# Substitutions in a nanobody designed against a metallophosphoesterase

The target is a metallophosphoesterase family protein from Eubacteriales, possibly a single domain of it.

Target sequence: MKIGIISDTHNLLREEVIHNLKGCDLIIHAGDICNNDILERLKNIAKTVAVKGNNDKGDLEAILKEDEIIEIEGKRIYIVHERNNISINLEEVDIVIYGHSHKYNLE

Starting nanobody, numbered sequentially along the chain: QVQLQESGGGLVQAGGSLRLSCAASGNIDFVLSYGWYRQAPGKERELVAGISFNGRTDYADSVKGRFTISRDNAKNTVYLQMNSLKPEDTAVYYCAVSNSVRIGSPPSRLYWGQGTQVTVSS

All structures and outcomes here come from computation, and none has been measured.

## Step 1: F53->Y

The binder's F53, in CDR2, rests against target residues M1, D25, L26 and K47. The F53->Y variant is predicted to bind far more weakly than the starting design, which remains the current lead.

The variant has no reliable placement on the target. Tyrosine adds only a hydroxyl, so this partly greasy patch seems to prefer a ring without a polar tip.

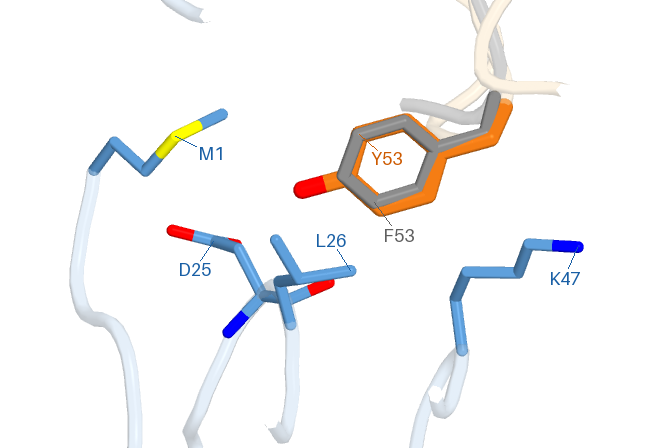
F53->Y beside target M1, D25, L26 and K47, with the old side chain gray, the new one orange and target residues blue. Here and below, any dashes link polar atoms that lie close in one sampled model; the text counts only contacts that most of the models share.

## Step 2: V31->I

V31, in the binder's CDR1, hydrogen bonds to target K47 through its backbone. Evaluated with V31->I, the nanobody is expected to bind about as strongly as the current lead, so valine stays.

I31 keeps the bond. A main-chain contact probably cares little about an extra methyl group on the side chain.

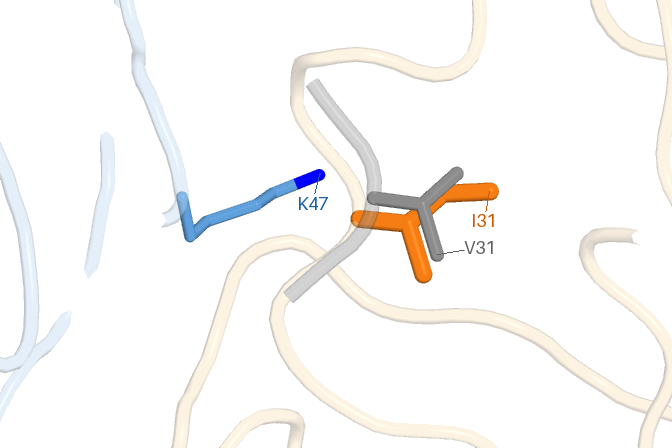
V31->I next to target K47.

## Step 3: N99->V

In CDR3, the binder's N99 hydrogen bonds to the backbone of target I69, leans on I70 and pairs backbone to backbone with E71. As a result of N99->V, much of the predicted affinity is lost, and the substitution is dropped.

No convincing complex emerges. Valine has no side-chain amide to offer I69, and losing that bond may loosen CDR3's hold on this target strand.

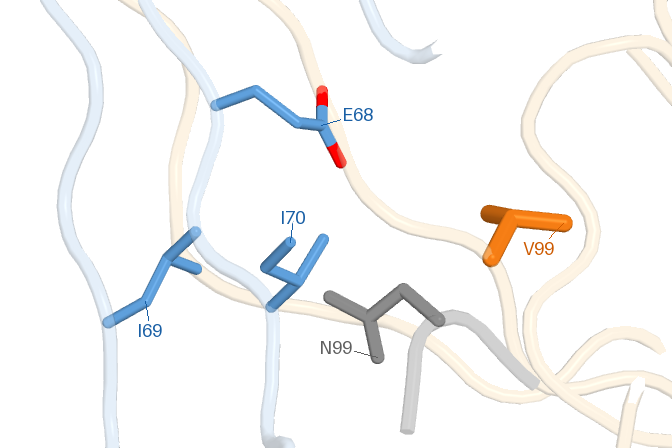
N99->V, overlaid on the earlier pose, with target E68, I69 and I70.

## Step 4: I28->L

The binder's I28, in CDR1, makes a backbone hydrogen bond to target K47. Here's what I28->L does: it leaves modelled affinity about the same, and the current lead stands.

L28 makes the same bond. Since the contact runs through the main chain, the branching of the side chain likely matters little.

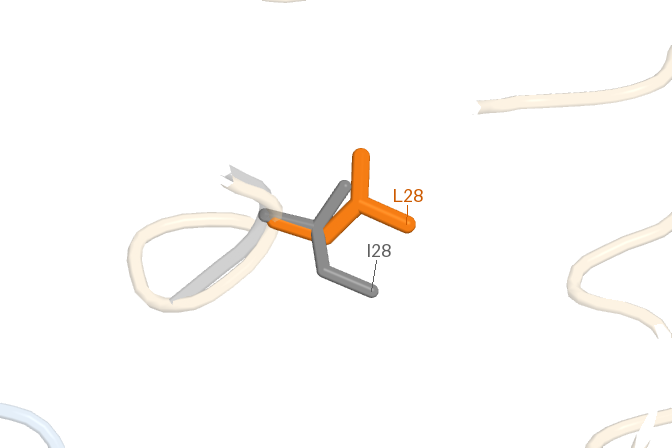
I28->L, with no target residue near enough to be drawn.

## Step 5: L32->Q

L32, in the binder's CDR1, nestles against target K47 and I70. For the L32->Q variant, computed binding is far weaker than the current lead's, so leucine stays.

The binder no longer settles into a credible position. Glutamine changes both shape and polarity, and either could spoil a close fit against isoleucine and the hydrocarbon stem of lysine.

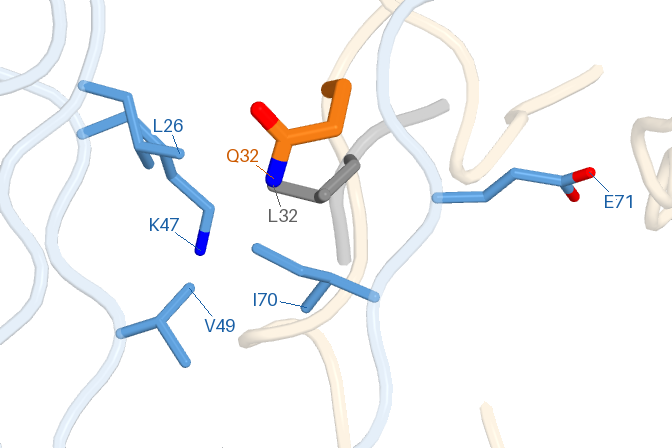
L32->Q among target L26, K47, V49, I70 and E71.

## Step 6: S100->I

The binder's S100, in CDR3, lies against target E71. With S100->I, the nanobody is predicted to bind much more weakly than the current lead, and the change is discarded.

Its placement becomes uncertain. Isoleucine brings bulk and removes a hydroxyl beside an acidic residue, which may disturb the neighboring backbone bonds to E71.

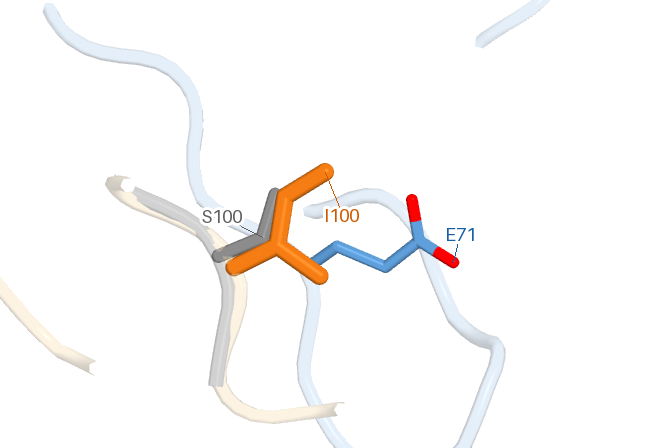
S100->I beside target E71.

## Step 7: L32->W

Next, the binder's L32, which contacts target K47 and I70, becomes tryptophan. As a result of L32->W, predicted affinity falls sharply, and the current lead is unchanged.

There is no dependable model of the complex. Tryptophan is largely hydrophobic, so greasiness alone appears insufficient here. Its broad, rigid ring may not fit the space that leucine fills.

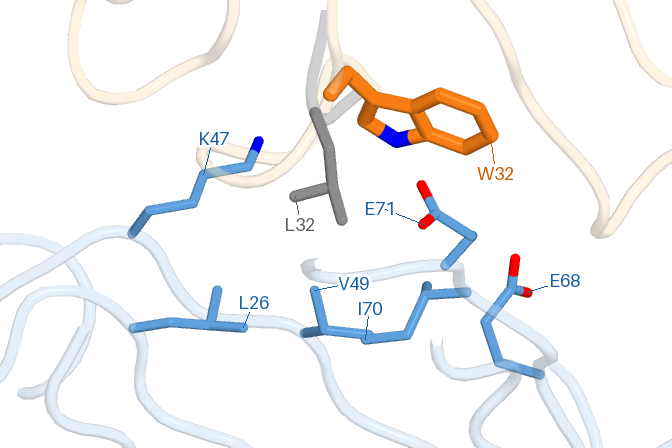
L32->W, overlaid on the earlier pose, with target L26, K47, V49, E68, I70 and E71.

## Step 8: F53->N

The binder's F53 covers target M1, D25, L26 and K47. Here's the effect of F53->N: it greatly lowers computed affinity, so phenylalanine stays.

The variant finds no well-defined binding mode. Asparagine is small and polar and probably leaves the methionine and leucine uncovered. Together with tyrosine, it suggests that this spot wants a sizeable, fully nonpolar side chain.

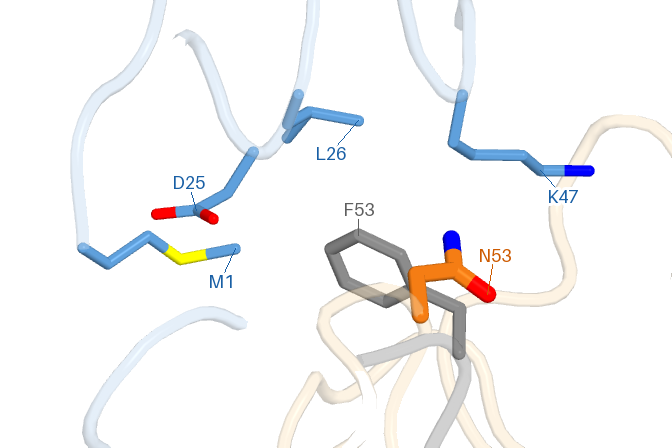
F53->N with target M1, D25, L26 and K47.

## Step 9: L32->E

This substitution puts an acid in place of the binder's L32, against target K47 and I70. Binding of the L32->E variant is predicted to be far weaker than that of the current lead, which is kept.

The prediction cannot place it with any assurance. A lysine neighbor might seem to invite glutamate, but leucine probably uses that lysine's nonpolar stem, and burying a charge beside I70 would be costly.

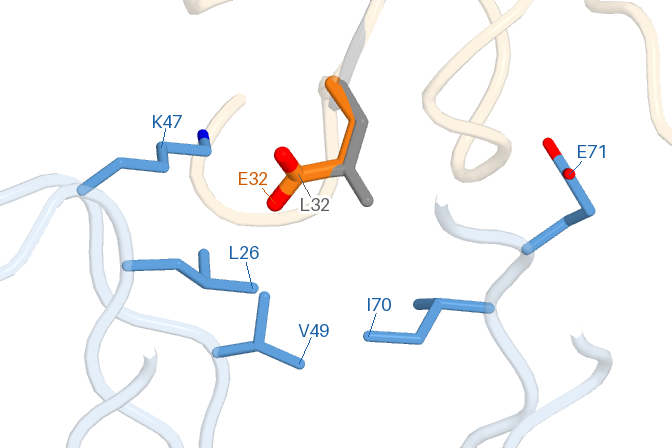
L32->E, overlaid on the earlier pose, with target L26, K47, V49, I70 and E71.

## Step 10: R102->K

R102, in the binder's CDR3, only grazes target E71. Evaluated with R102->K, the binder is expected to match the current lead, and arginine is retained.

K102 has no lasting contact with the target. The positive charge is preserved, and the brush with E71 apparently contributed little.

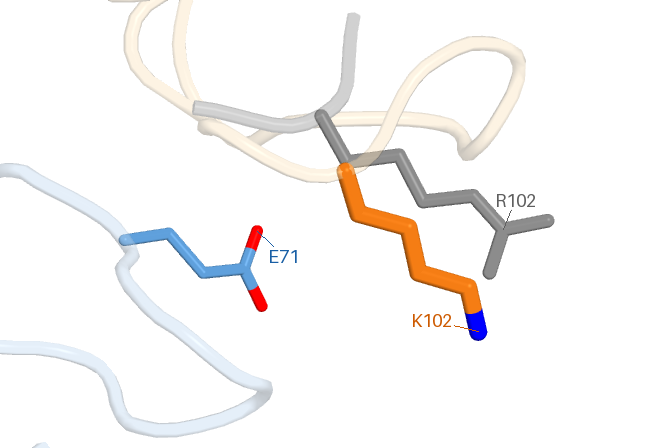
R102->K near target E71.

## Step 11: S100->H

Histidine now replaces the binder's S100, which sits against target E71. As a result of S100->H, a great deal of modelled affinity is lost, so serine stays.

No trustworthy arrangement results. Histidine can hydrogen bond, yet it fares as poorly as isoleucine. Both are much larger than serine, which points to limited room as the likely problem.

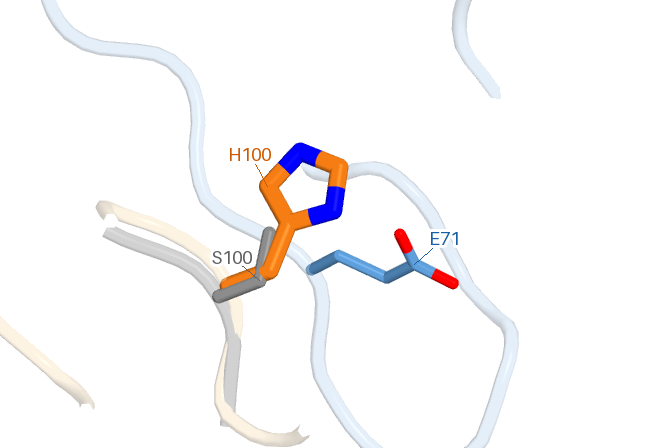
S100->H beside target E71.

## Step 12: V31->P

The binder's V31 reaches target K47 through a backbone hydrogen bond. Here's what V31->P does: it cuts predicted affinity steeply, and it is not carried forward.

The complex is no longer modelled convincingly. Unlike isoleucine, proline alters the main chain, removing the amide hydrogen and restricting rotation. Either effect could break CDR1's attachment to K47.

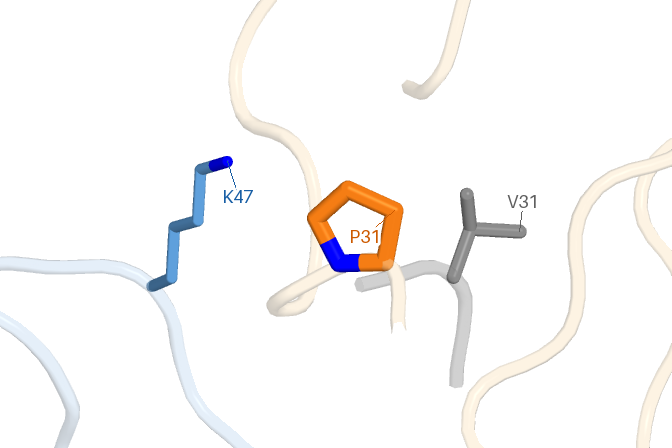
V31->P next to target K47.

## Step 13: L32->I

The binder's L32, in contact with target K47 and I70, is swapped for its isomer. The L32->I variant is computed to bind far more weakly than the current lead, so leucine remains.

Again no reliable placement appears. Isoleucine matches leucine in size and hydrophobicity but branches closer to the backbone. Taken with glutamine, tryptophan and glutamate, this suggests the site depends on leucine's particular shape.

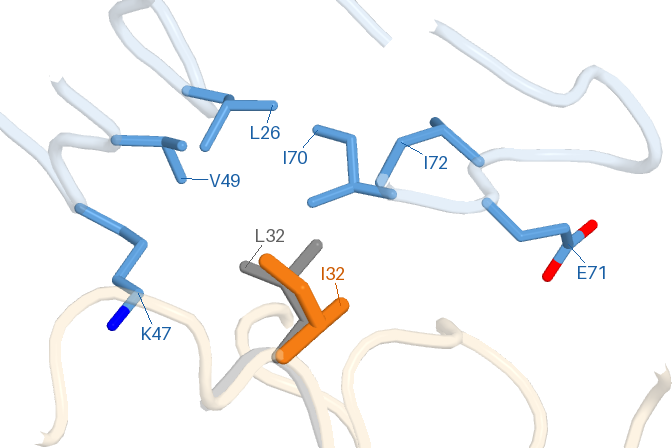
L32->I among target L26, K47, V49, I70, E71 and I72.

## Step 14: S105->G

S105, in the binder's CDR3, makes no persistent contact with the target. With S105->G, the nanobody is predicted to bind about as well as the current lead, and serine is kept.

G105 likewise stays clear of the target. Elsewhere, the binder's F53 loses touch with target L26 at no evident cost. In this pose, serine seems to have little to give up.

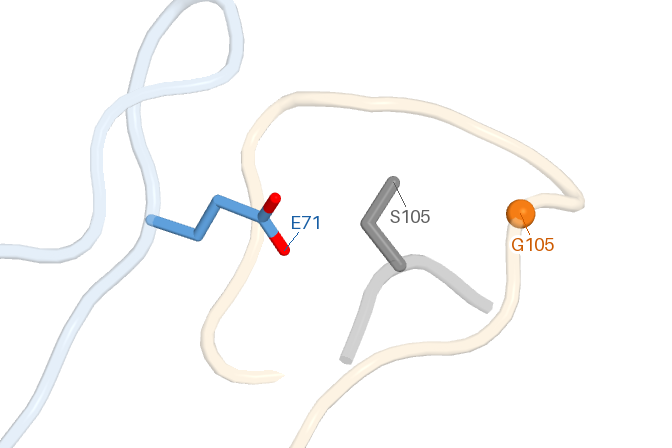
S105->G with target E71.

## Step 15: P107->N

The binder's P107, in CDR3, rests against target R76. As a result of P107->N, predicted affinity is gained, and this variant becomes the current lead.

N107 still touches R76, while the binder's S105 now hydrogen bonds to target E71. The benefit may be indirect: removing proline's rigid ring could let the loop bring S105 within reach.

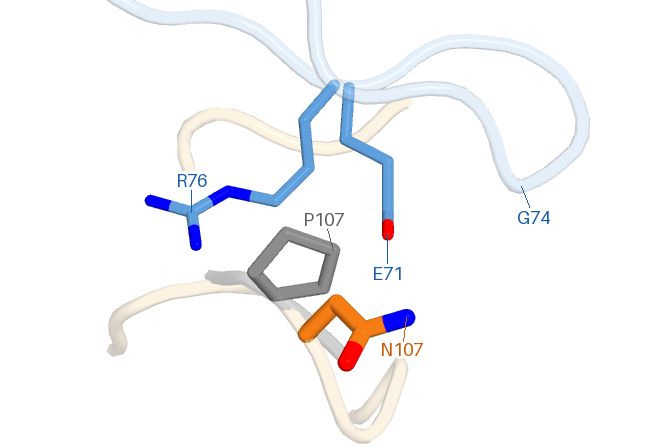
P107->N, with the old binder overlaid on the new pose, near target E71, G74 and R76.

## Step 16: D29->T

In CDR1, the binder's D29 forms a salt bridge with target K43 and a backbone hydrogen bond to K47. Here's what D29->T does: it raises modelled affinity, giving a new lead that carries P107->N + D29->T.

The salt bridge goes, but T29 keeps the K47 bond, leans on target V49 and hydrogen bonds to the backbone of A50. The binder's N27 gains bonds to the backbones of target A62 and I63, and its N99 moves against I69, while its V101 leaves M1. Threonine's methyl and hydroxyl plausibly suit a strand offering both grease and backbone partners, outweighing the lost charge pair.

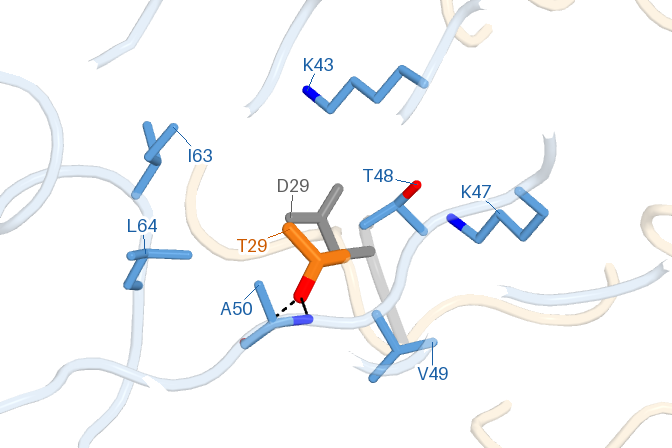
D29->T with target K43, K47, T48, V49, A50, I63 and L64.

## Step 17: F30->K

The binder's F30, in CDR1, lies against target E68. For the F30->K variant, predicted binding is far weaker than the current lead's, so phenylalanine stays.

The variant cannot be positioned reliably. Lysine could in principle pair with E68, but the surroundings include the target's nonpolar V49 and I70. The ring likely fills space that a flexible, charged chain cannot.

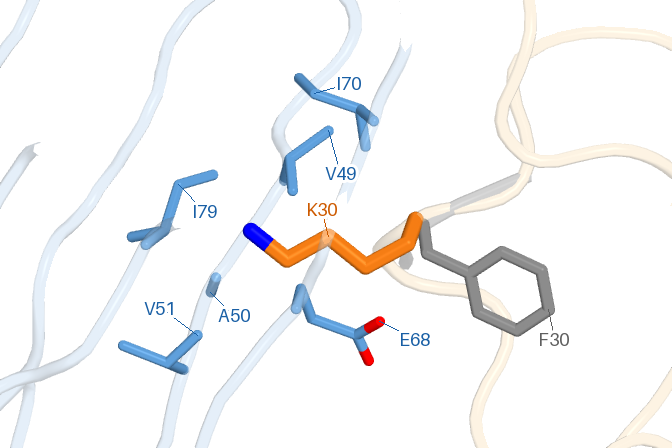
F30->K, overlaid on the earlier pose, with target V49, A50, V51, E68, I70 and I79.

## Step 18: F53->Y

In the current lead, the binder's F53 touches target M1 and K47. Evaluated in this background, F53->Y is predicted to bind more weakly than the lead and is set aside.

Y53 keeps K47 but loses M1. The penalty is milder than in step 1, perhaps because the added contacts elsewhere hold the binder in place. The hydroxyl still seems unwelcome.

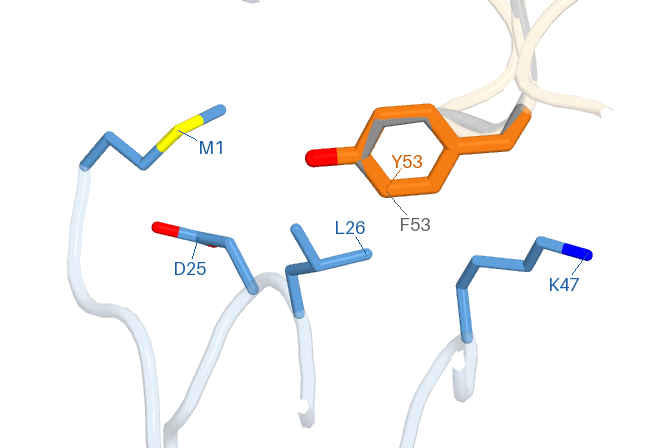
F53->Y beside target M1, D25, L26 and K47.

## Step 19: V101->D

The binder's V101, in CDR3, pairs backbone to backbone with target E71 and rests against I72. As a result of V101->D, computed affinity rises, and the substitution joins the current lead.

D101 keeps both contacts and adds a hydrogen bond to the backbone of target E73. The binder's F53 now reaches target I72, its N99 no longer leans on I69, and its R109 sits near the like-charged target K65. Although the neighborhood is acidic, aspartate can accept a bond from a backbone amide, which probably extends CDR3's grip along the strand.

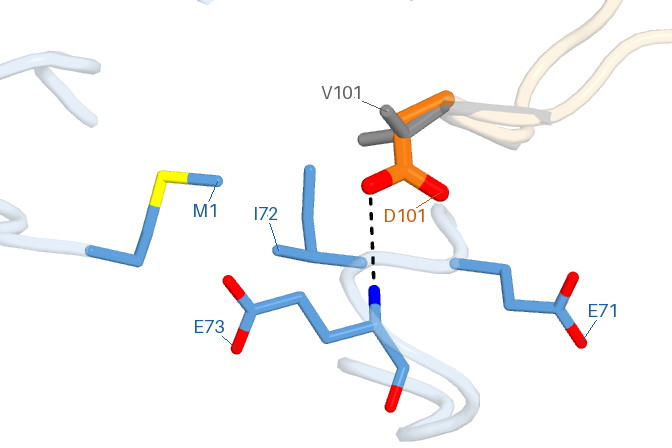
V101->D with target M1, E71, I72 and E73.

## The final design

The best design overall carries D29->T + V101->D + P107->N. It is predicted to bind far more strongly than the starting nanobody, with a confidently modelled interface.

Final sequence: QVQLQESGGGLVQAGGSLRLSCAASGNITFVLSYGWYRQAPGKERELVAGISFNGRTDYADSVKGRFTISRDNAKNTVYLQMNSLKPEDTAVYYCAVSNSDRIGSPNSRLYWGQGTQVTVSS

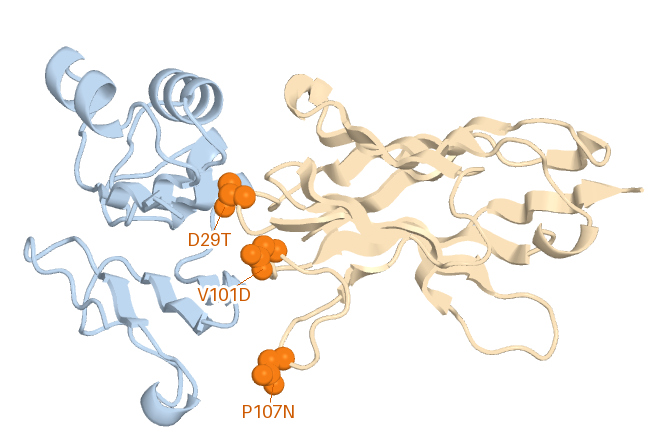
The final complex, with the target pale blue, the binder pale orange and side chains that differ from the start as orange spheres.

## What this target wants from a binder

The predictions favor a binder that hydrogen bonds along two stretches of the target, K47 to A50 and I69 to E73, with closely fitting nonpolar side chains between them.

In the binder's CDR1, threonine at 29 is favored over aspartate, even at the price of a salt bridge, and N27 adds a bond to the backbone of target I63. Position 31 accepts valine or isoleucine, but proline should be avoided. The binder's nonpolar core is F30 against target E68, L32 against K47, I70 and I72, and F53 against M1, L26, K47 and I72. Every replacement tried at these positions lowers predicted binding, including the conservative L32->I and F53->Y and the seemingly complementary charges of F30->K and L32->E.

In CDR3, the predictions favor asparagine at 99 and aspartate at 101, both suited to bonding with the target's backbone, and a small serine at 100 beside target E71. Valine at 99 and bulk at 100 are best avoided. Asparagine is preferred to proline at 107, possibly because it frees S105 to reach E71. The binder's positions 28 and 102 tolerate conservative swaps, with no predicted gain.